The starting design is a 79-residue minibinder against the ribonuclease VapC from Alphaproteobacteria.

Target sequence: MTISTLVDTNVLIDILGPAEMDARRWSLAALKQTLADGPIVFSAIVWAELSKPSLGEDALARALAWLRPLCEDLPFSAAYPAGSAHNLYRMRGGRRERTLPDFLIGAHALVAGHRLLTRDPARYRSYFPGLNILSPETYPLGDD

Starting design: GASSSSSMTYAEMLDFLSFVLENYGDFTEEEMKEYFKDFFEIFGGEDAFRKALGLDDPDDFPFSDEAFEKFWKDFKKKQ

Folding the sequences together gives this model.
Amino acid sequence: MTISTLVDTNVLIDILGPAEMDARRWSLAALKQTLADGPIVFSAIVWAELSKPSLGEDALARALAWLRPLCEDLPFSAAYPAGSAHNLYRMRGGRRERTLPDFLIGAHALVAGHRLLTRDPARYRSYFPGLNILSPETYPLGDD
Amino acid sequence: GASSSSSMTYAEMLDFLSFVLENYGDFTEEEMKEYFKDFFEIFGGEDAFRKALGLDDPDDFPFSDEAFEKFWKDFKKKQ
């Protein structure tokens, strides 16, 4: 049985640059496990968040090609659930910061039926209870 | 773990590690050494990679200062 996994931006940032040692180790190990479980998926939202002024898209794509990613547009059906979750977050006292990308990523994974791989599950868990989440809470590193 | 062999080719590994070195962070030398240690402990391939760079002493992994400078010099030649 294969499991498709949509990868959150924070996991890719952990492996692409200097990160705290424990976060990096977790993200590398979790990516190795998700490659064994099935296809890796990148949301268009995640791809956008990886961009930097000095970075060429082709270079980033070559660097991550070993993950054999399926790159997916944001489904229109994810838009309203993401907005609804974001409105609820703000009604519950959430900061006015721009947090909509996280809600778009979570909604994409939910409506497309992907497991979400993230190092920071709290907001996804709170606002998308049906979402299957792989995180340090559900996949703690055991013996290295 | 040891039971999982990497499916990443040497060319893919070089592309990924080159990108990390050149484009994505303000690594200190010590952070880069720790990164390579963590990467190879998880994905394997360090023996082949080390040999391709001429770093034959196992005690140079993770990189000593001398091994890192040799790696960095040789890595830049392949750019």
């Amino acid at each position: 049985m294969t499991i498709s996994t949509l990868v959150d931006t924070n996991v890719l940032i952990d492996i692409l640059g200097p990160a705290e040692m424990d976060a990096r180790r977790w993200s590398l190990a979790a990516l190795k496990q998700t490659l064994a479980d099935g296809p890796i998926v990148f949301s268009a939202i995640v791809w956008a968040e990886l961009s930097k002024p000095s970075l060429g898209e082709d270079a980033l794509a070559r660097a991550l090609a070993w993950l054999r990613p399926l790159c997916e547009d944001l489904p229109f059906s994810a838009a309203y659930p993401a907005g609804s979750a974001h409105n609820l977050y703000r009604m519950r006292g959430g900061r006015r910061e721009r947090t909509l990308p996280d809600f778009l990523i979570g909604a994409h994974a939910l409506v497309a039926g992907h497991r979400l791989l993230t190092r920071d599950p709290a907001r996804y868990r709170s606002y998308f209870p049906g979402l299957n989440i792989l995180s340090p809470e559900t996949y703690p590193l055991g013996d290295d | 773990g040891a039971s999982s062999s990497s499916s990443m080719t040497y060319a893919e590994m070089l592309d990924f590690l080159s990108f990390v070195l050149e484009n994505y962070g303000d690594f200190t030398e010590e952070e880069m050494k720790e990164y390579f240690k963590d990467f190879f402990e998880i994905f394997g391939g360090e023996d082949a990679f080390r040999k391709a760079l001429g770093l034959d002493d196992p005690d140079d992994f993770p990189f000593s200062d001398e091994a890192f400078e040799k790696f960095w010099k040789d890595f830049k030649k392949k750019q």

The binder's first helix lays Phe16 and Phe19 on a nonpolar target patch that includes Ile15, Leu16, Ala63 and Trp66. Its second helix sets Tyr35, Asp38, Phe39, Ile42 and Phe43 along the target helix carrying Arg24, Arg25, Leu28 and Lys32. Between them, a binder loop holds Tyr24 and Phe27.

All structures and outcomes here come from prediction, not from the bench. Each trial makes replacements in the working design, the best binder so far, which changes only when a variant outperforms it.

## Trial 1

Problem: Would tyrosine in place of Glu12, in the first helix, hurt binding?

Solution: Yes, it is predicted to hurt. Glu12 rests on target Trp66 and forms a salt bridge with target Arg68. Tyrosine makes no steady contact, perhaps because its rigid ring fits poorly here.

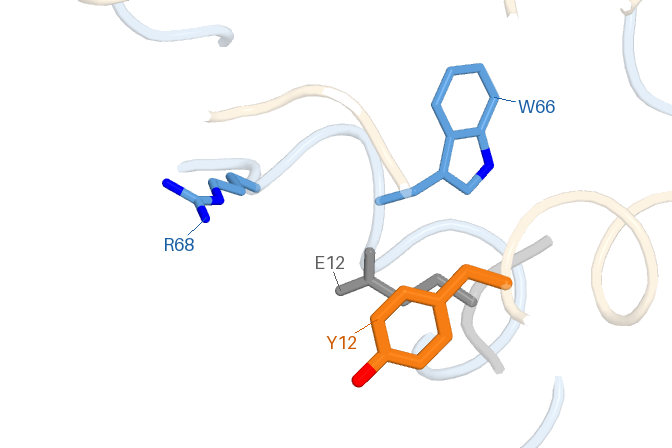
Tyrosine in place of Glu12 near target Trp66 and Arg68, with the old side chain gray, the new one orange and target residues blue. The close-ups each come from a single predicted structure, whose polar contacts are dashed; the text goes by what most predictions agree on, which may be fewer bonds.

## Trial 2

Problem: Is the variant with aspartate in place of Ile42, in the second helix, predicted to be the better binder?

Solution: No, it is predicted to be worse. Ile42 nestles against target Arg25, Leu28, Ala29 and Lys32, while aspartate only grazes Leu28 and Lys32. A short, charged group probably cannot cover this leucine and the hydrocarbon stems of its basic neighbors.

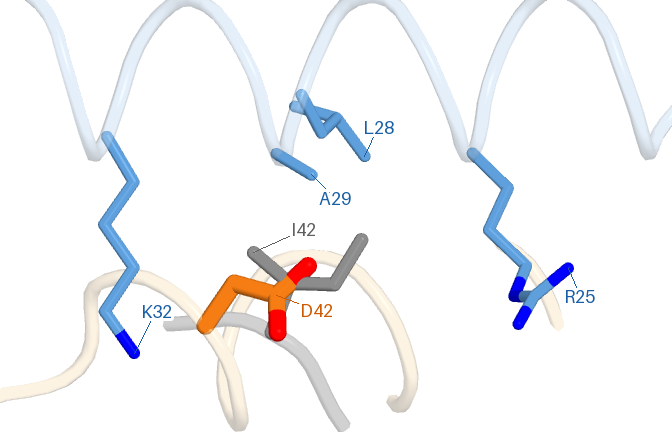
Aspartate in place of Ile42, with target Arg25, Leu28, Ala29 and Lys32.

## Trial 3

Problem: In the model, does methionine in place of Glu34, in the second helix, tighten or loosen the complex?

Solution: Neither; predicted binding is about the same. Glu34 only brushes target Met21 and Arg24. Methionine settles against Met21, but this peripheral contact seems to add little.

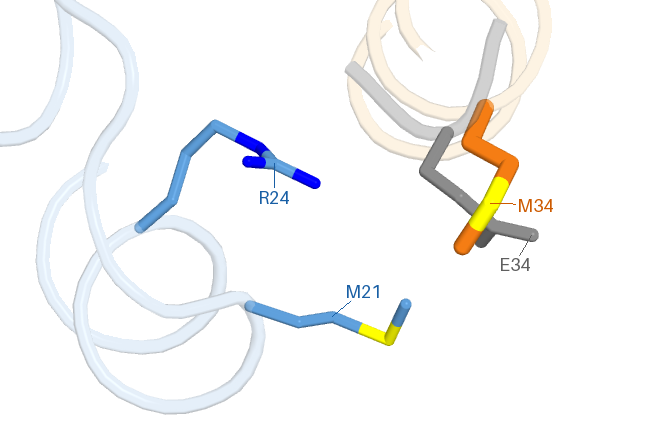
Methionine in place of Glu34, with target Met21 and Arg24.

## Trial 4

Problem: Is tryptophan in place of Phe16, in the first helix, better, worse or the same for binding?

Solution: Worse, by prediction. Phe16 fits among target Ile15, Ala63 and Trp66, whereas the variant cannot be placed on the target with confidence. The larger double ring may crowd the site.

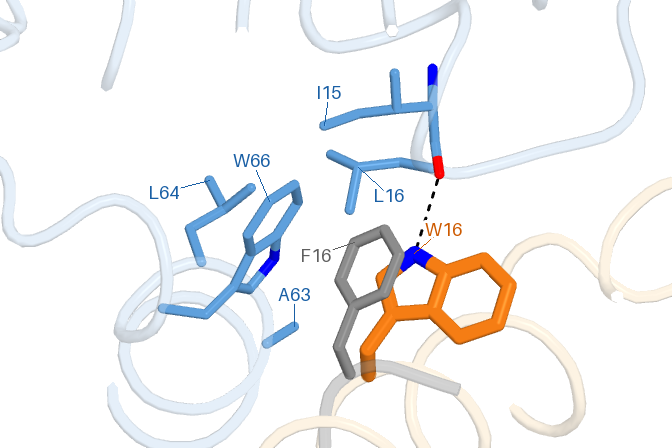
Tryptophan in place of Phe16, with target Ile15, Leu16, Ala63, Leu64 and Trp66.

## Trial 5

Problem: Does binding survive aspartate in place of Phe16 intact?

Solution: Yes, it is predicted to be about as strong. The ring's contacts vanish and the binder shifts, with Asp16 forming a salt bridge to target Arg62. Binder Glu12 loses its partners, while binder Met13 reaches target Trp66. The new arrangement apparently compensates, but with no gain, Phe16 stays.

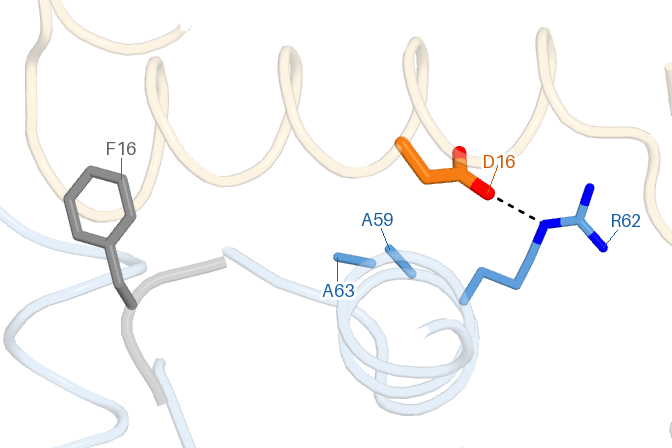
Aspartate in place of Phe16, with target Ala59, Arg62 and Ala63 and the old binder laid onto the new pose.

## Trial 6

Problem: Would glutamine in place of Asp38, in the second helix, hurt binding?

Solution: No, the prediction shows no real effect. Asp38 forms salt bridges with target Arg24 and Arg25. Glutamine hydrogen-bonds to target Arg24 and the Met21 backbone, and leans on Met21 and Arg25. The negative charge thus appears dispensable.

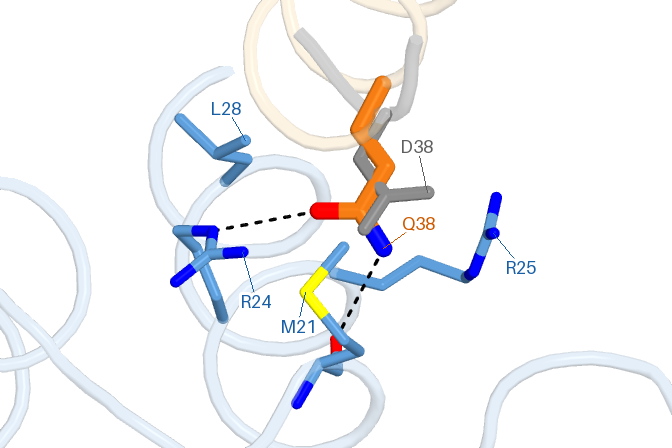
Glutamine in place of Asp38, with target Met21, Arg24, Arg25 and Leu28.

## Trial 7

Problem: With proline in place of Glu12 and tyrosine in place of the loop's Phe27, is the variant predicted to bind better?

Solution: No, it is predicted to be worse. Glu12 normally meets target Trp66 and Arg68, and Phe27 covers target Gly17 and Pro18, but no reliable pose emerges for the variant. Proline may disturb the first helix, although the two effects cannot be separated.

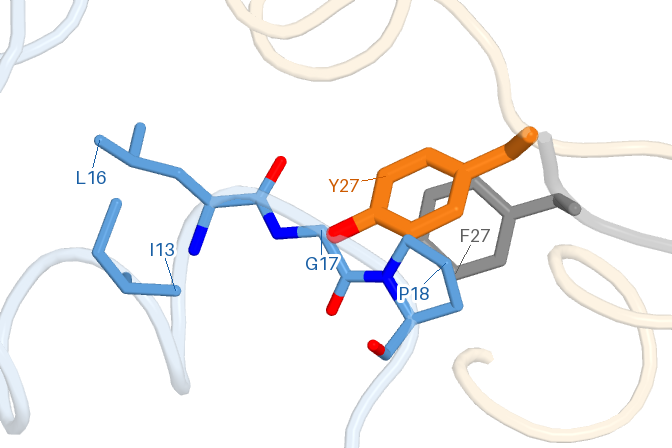
Tyrosine in place of Phe27, with target Ile13, Leu16, Gly17 and Pro18 and the variant laid onto the earlier design's pose.

## Trial 8

Problem: Do glutamate in place of Val20 and glutamine in place of Asp38 together tighten or loosen the modelled complex?

Solution: They loosen it greatly in the model, leaving no trustworthy pose. Since Gln38 alone is tolerated, suspicion falls on Glu20. Val20, in the first helix, touches target Leu16, and burying a charge against that leucine is probably costly.

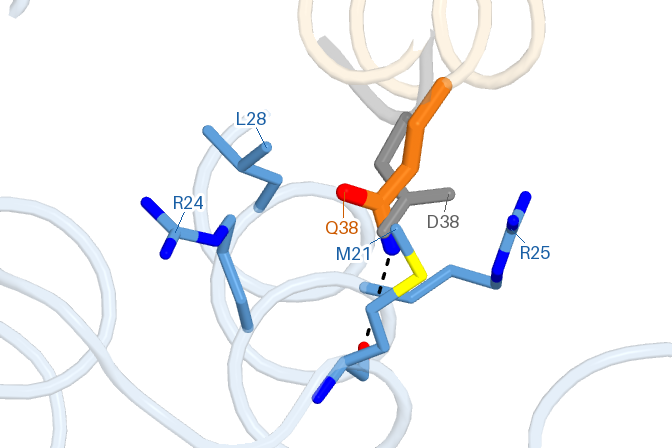
Glutamine in place of Asp38, shown beside target Met21, Arg24, Arg25 and Leu28.

## Trial 9

Problem: Is glutamine in place of Gly1 better, worse or the same for binding?

Solution: The same, as predicted. Neither residue keeps any contact with the target from this tip of the chain.

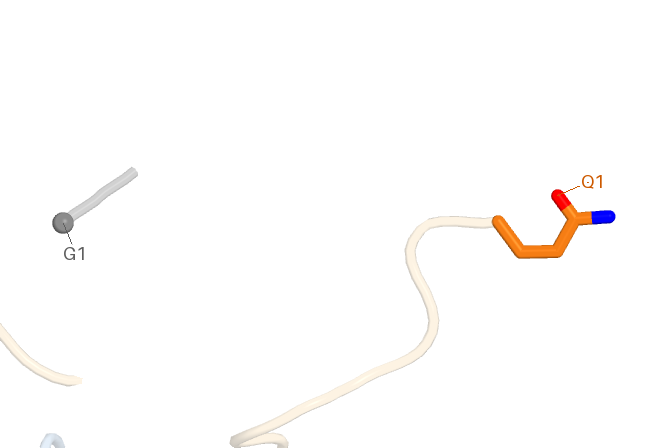
Glutamine in place of Gly1, with the old binder laid onto the new pose and no target residue close enough to draw.

## Trial 10

Problem: Does binding survive leucine in place of Glu12 intact?

Solution: No, it is predicted to weaken. Glutamate's contacts with target Trp66 and Arg68 give way to an uncertain pose. Leucine might seem a natural partner for tryptophan, but this site may prefer a slender side chain with a polar tip.

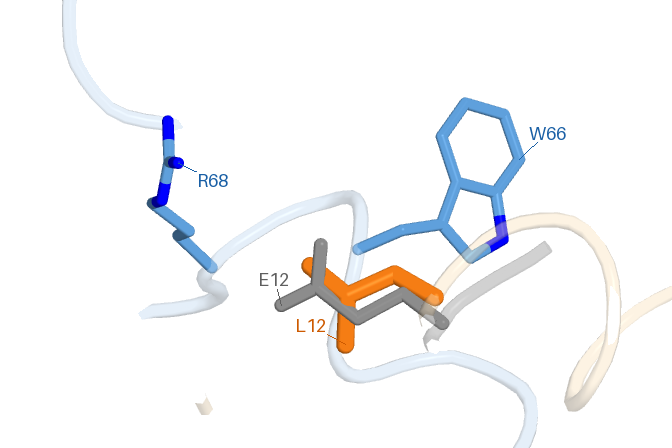
Leucine in place of Glu12, with target Trp66 and Arg68.

## Trial 11

Problem: Would leucine in place of Asp38 hurt binding?

Solution: No, it is actually predicted to help. Leucine gives up both salt bridges but lies against target Arg24, Arg25 and Leu28. Arginine has a hydrocarbon stem beneath its charged tip, so these residues plausibly form a nonpolar seat that leucine fills better than aspartate or glutamine. Leu38 joins the working design.

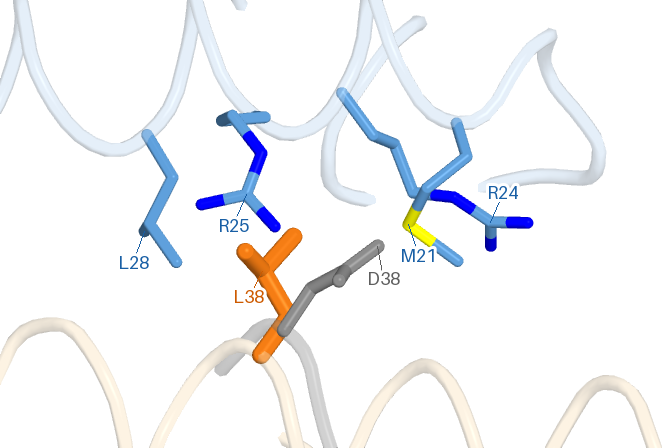
Leucine in place of Asp38, with target Met21, Arg24, Arg25 and Leu28.

## Trial 12

Problem: Is the variant with asparagine in place of the loop's Tyr24 predicted to be the better binder?

Solution: Yes, it is predicted to be better. Tyr24 lies over target Leu16, Gly17 and Lys52. Asparagine keeps the Gly17 contact and hydrogen-bonds to the target's Leu16 backbone. A compact amide may suit this exposed backbone better than a bulky ring, even though binder Val20 and Asn23 lose some packing. Asn24 is carried forward.

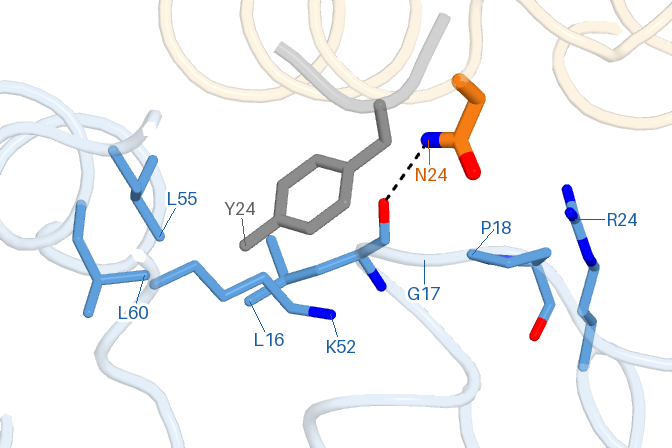
Asparagine in place of Tyr24, with target residues including Leu16, Gly17, Pro18 and Lys52.

## Trial 13

Problem: Do tyrosine in place of Phe19 and serine in place of Phe27 tighten or loosen the modelled complex?

Solution: They are predicted to tighten it. Tyr19 keeps phenylalanine's contacts with target Leu16, Leu55, Ala59, Leu60 and Ala63, while Ser27 abandons target Pro18 and Arg24. Binder Asn23 gains a hydrogen bond to the target's Gly17 backbone and packing against target Lys52 and Leu55. That resettling may explain the gain, though neither replacement can be credited alone. Both enter the working design.

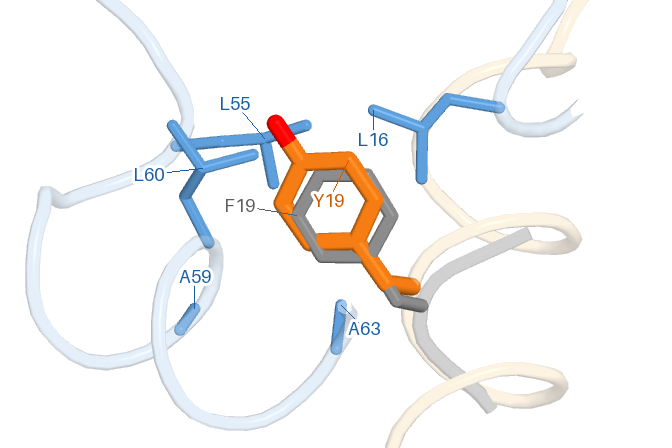
Tyrosine in place of Phe19, with target Leu16, Leu55, Ala59, Leu60 and Ala63.

## Trial 14

Problem: Are leucine in place of Ser6 and glutamine in place of Glu12 together better, worse or the same for binding?

Solution: About the same, by prediction. Ser6, in the opening loop, skims target Arg68, whereas leucine reaches target Trp66. Gln12 stays on Trp66 but loses the salt bridge. Either the changes offset each other or neither matters much.

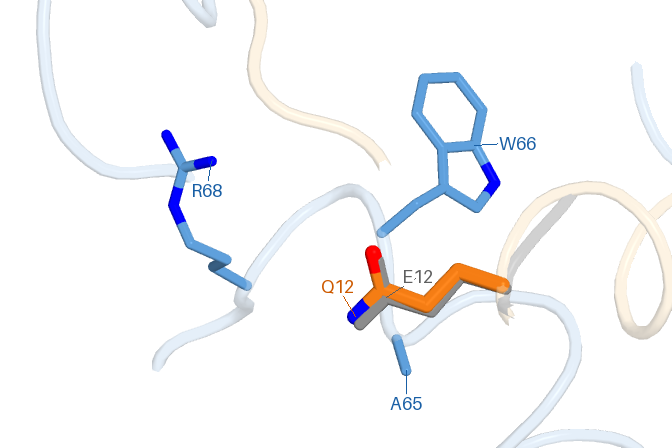
Glutamine in place of Glu12, with target Ala65, Trp66 and Arg68.

## Trial 15

Problem: Does binding survive threonine in place of Asn23 and valine in place of Ile42 intact?

Solution: Yes, it is predicted to hold. Threonine, at the end of the first helix, retains asparagine's hydrogen bond to the target's Leu16 backbone but drops those to target Gly17 and Lys52. Valine preserves isoleucine's contacts with target Leu28 and Lys32, suggesting that a smaller nonpolar side chain suffices. Neither is kept.

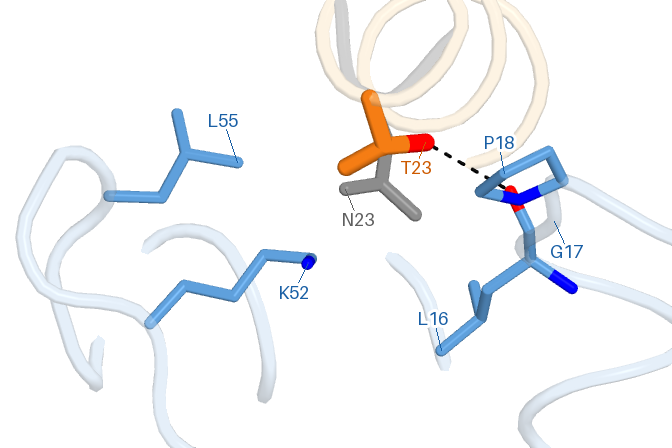
Threonine in place of Asn23, with target Leu16, Gly17, Pro18, Lys52 and Leu55.

## Trial 16

Problem: Would isoleucine in place of Asn24 and glutamate in place of Phe39 hurt binding?

Solution: Yes, they are predicted to hurt badly. Asn24's hydrogen bonds to target Leu16 and Arg24 disappear, as does Phe39's packing on target Leu28 and Trp66. The binder shifts, bringing Ile24 onto those nonpolar residues and pairing Glu39 with target Arg24. Either replacement could be responsible, since each swaps out chemistry that matches its original site.

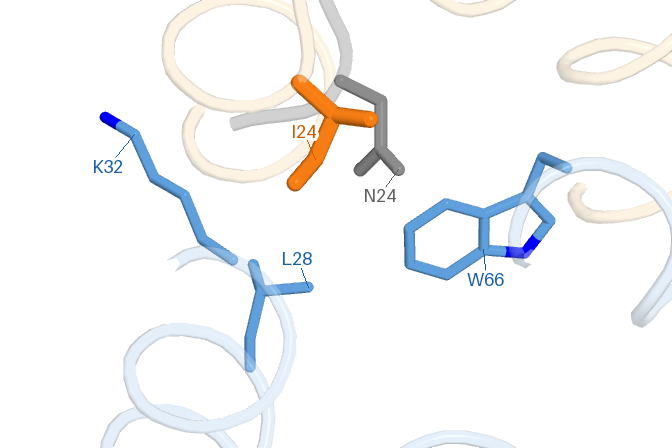
Isoleucine in place of Asn24, with target Leu28, Lys32 and Trp66 and the old binder laid onto the new pose.

## Trial 17

Problem: With asparagine in place of Asp15 and tyrosine in place of Phe16, is the variant predicted to bind better?

Solution: No, it is predicted to be comparable. Asparagine touches target Arg62 as aspartate does. Tyrosine keeps the ring's packing and adds hydrogen bonds to target Arg24 and the Ile15 backbone, while binder Tyr35 loses its packing on that isoleucine. The added bonds bring no net gain, and the working design stands.

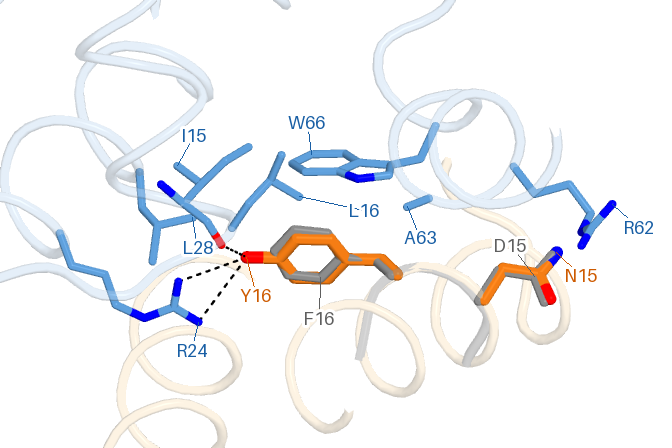
Tyrosine in place of Phe16 and asparagine in place of Asp15, with target residues including Ile15, Arg24, Arg62 and Trp66.

## Trial 18

Problem: In the model, does glutamine in place of Glu12, on its own, tighten or loosen the complex?

Solution: Neither; predicted binding barely changes. Glutamine still rests on target Trp66 without the salt bridge to target Arg68. Losing that bridge is therefore unlikely to explain the tyrosine and leucine results by itself; shape and polarity probably count for more than charge.

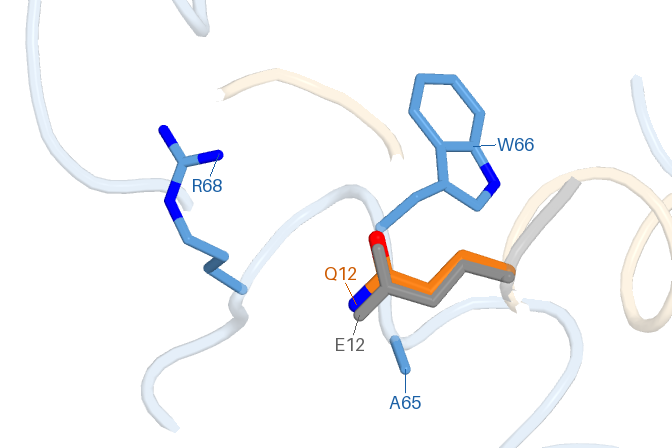
Glutamine in place of Glu12, shown beside target Ala65, Trp66 and Arg68.

## Trial 19

Problem: Is isoleucine in place of Tyr35, in the second helix, better, worse or the same for binding?

Solution: Worse, according to the prediction. Tyr35 hydrogen-bonds to the target's Ile15 backbone and spans target Ile15, Met21, Arg24 and Leu28. Isoleucine reaches only Met21 and Arg24, so tyrosine's length and hydroxyl may both contribute.

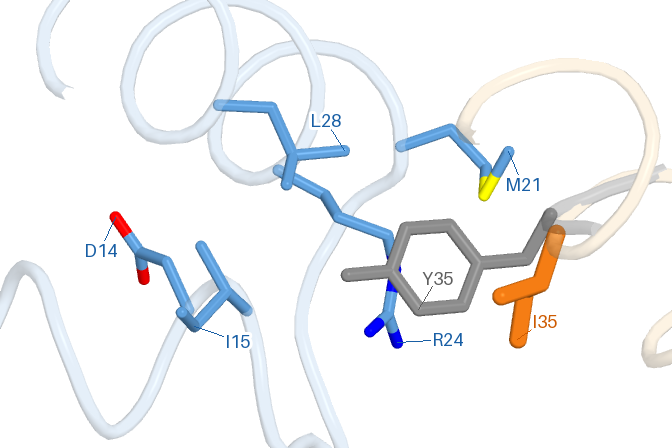
Isoleucine in place of Tyr35, with target Asp14, Ile15, Met21, Arg24 and Leu28.

## What this target wants from a binder

The best design comes from trial 13 and carries Tyr19, Asn24, Ser27 and Leu38. It is predicted to bind far better than the start, with a confidently modelled interface.

Final design: GASSSSSMTYAEMLDFLSYVLENNGDSTEEEMKEYFKLFFEIFGGEDAFRKALGLDDPDDFPFSDEAFEKFWKDFKKKQ

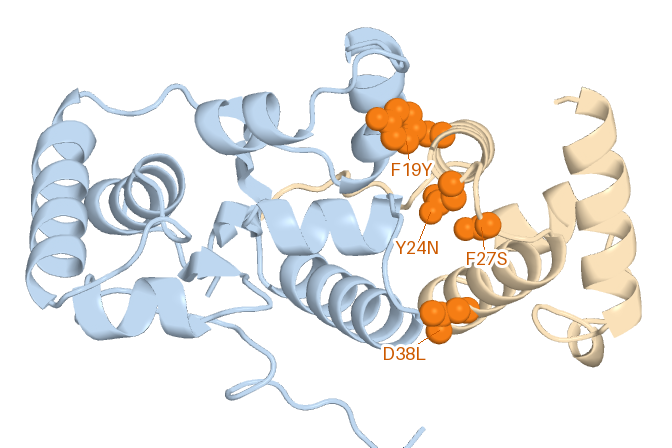
The whole final complex, with the target pale blue, the binder pale orange and side chains that differ from the start shown as orange spheres.

The predictions favor nonpolar coverage by both binder helices. In the first, aromatic rings at positions 16 and 19 cover the target patch around Leu16, Ala63 and Trp66. In the second, Leu38, Phe39, Phe43 and isoleucine or valine at 42 surround target Leu28 and the neighboring arginine and lysine stems.

They also favor polar groups that reach the target's backbone from Ile15 to Gly17, supplied by binder Tyr35, Asn23 and Asn24. Binder position 12 accepts glutamate or glutamine, and the salt bridges tested at 12 and 38 appear optional.

The binder replacements to avoid, on these predictions, are tryptophan at 16, tyrosine or leucine at 12, isoleucine at 35, aspartate at 42 and probably glutamate at 20. Proline at 12 with tyrosine at 27, and isoleucine at 24 with glutamate at 39, are disfavored as pairs.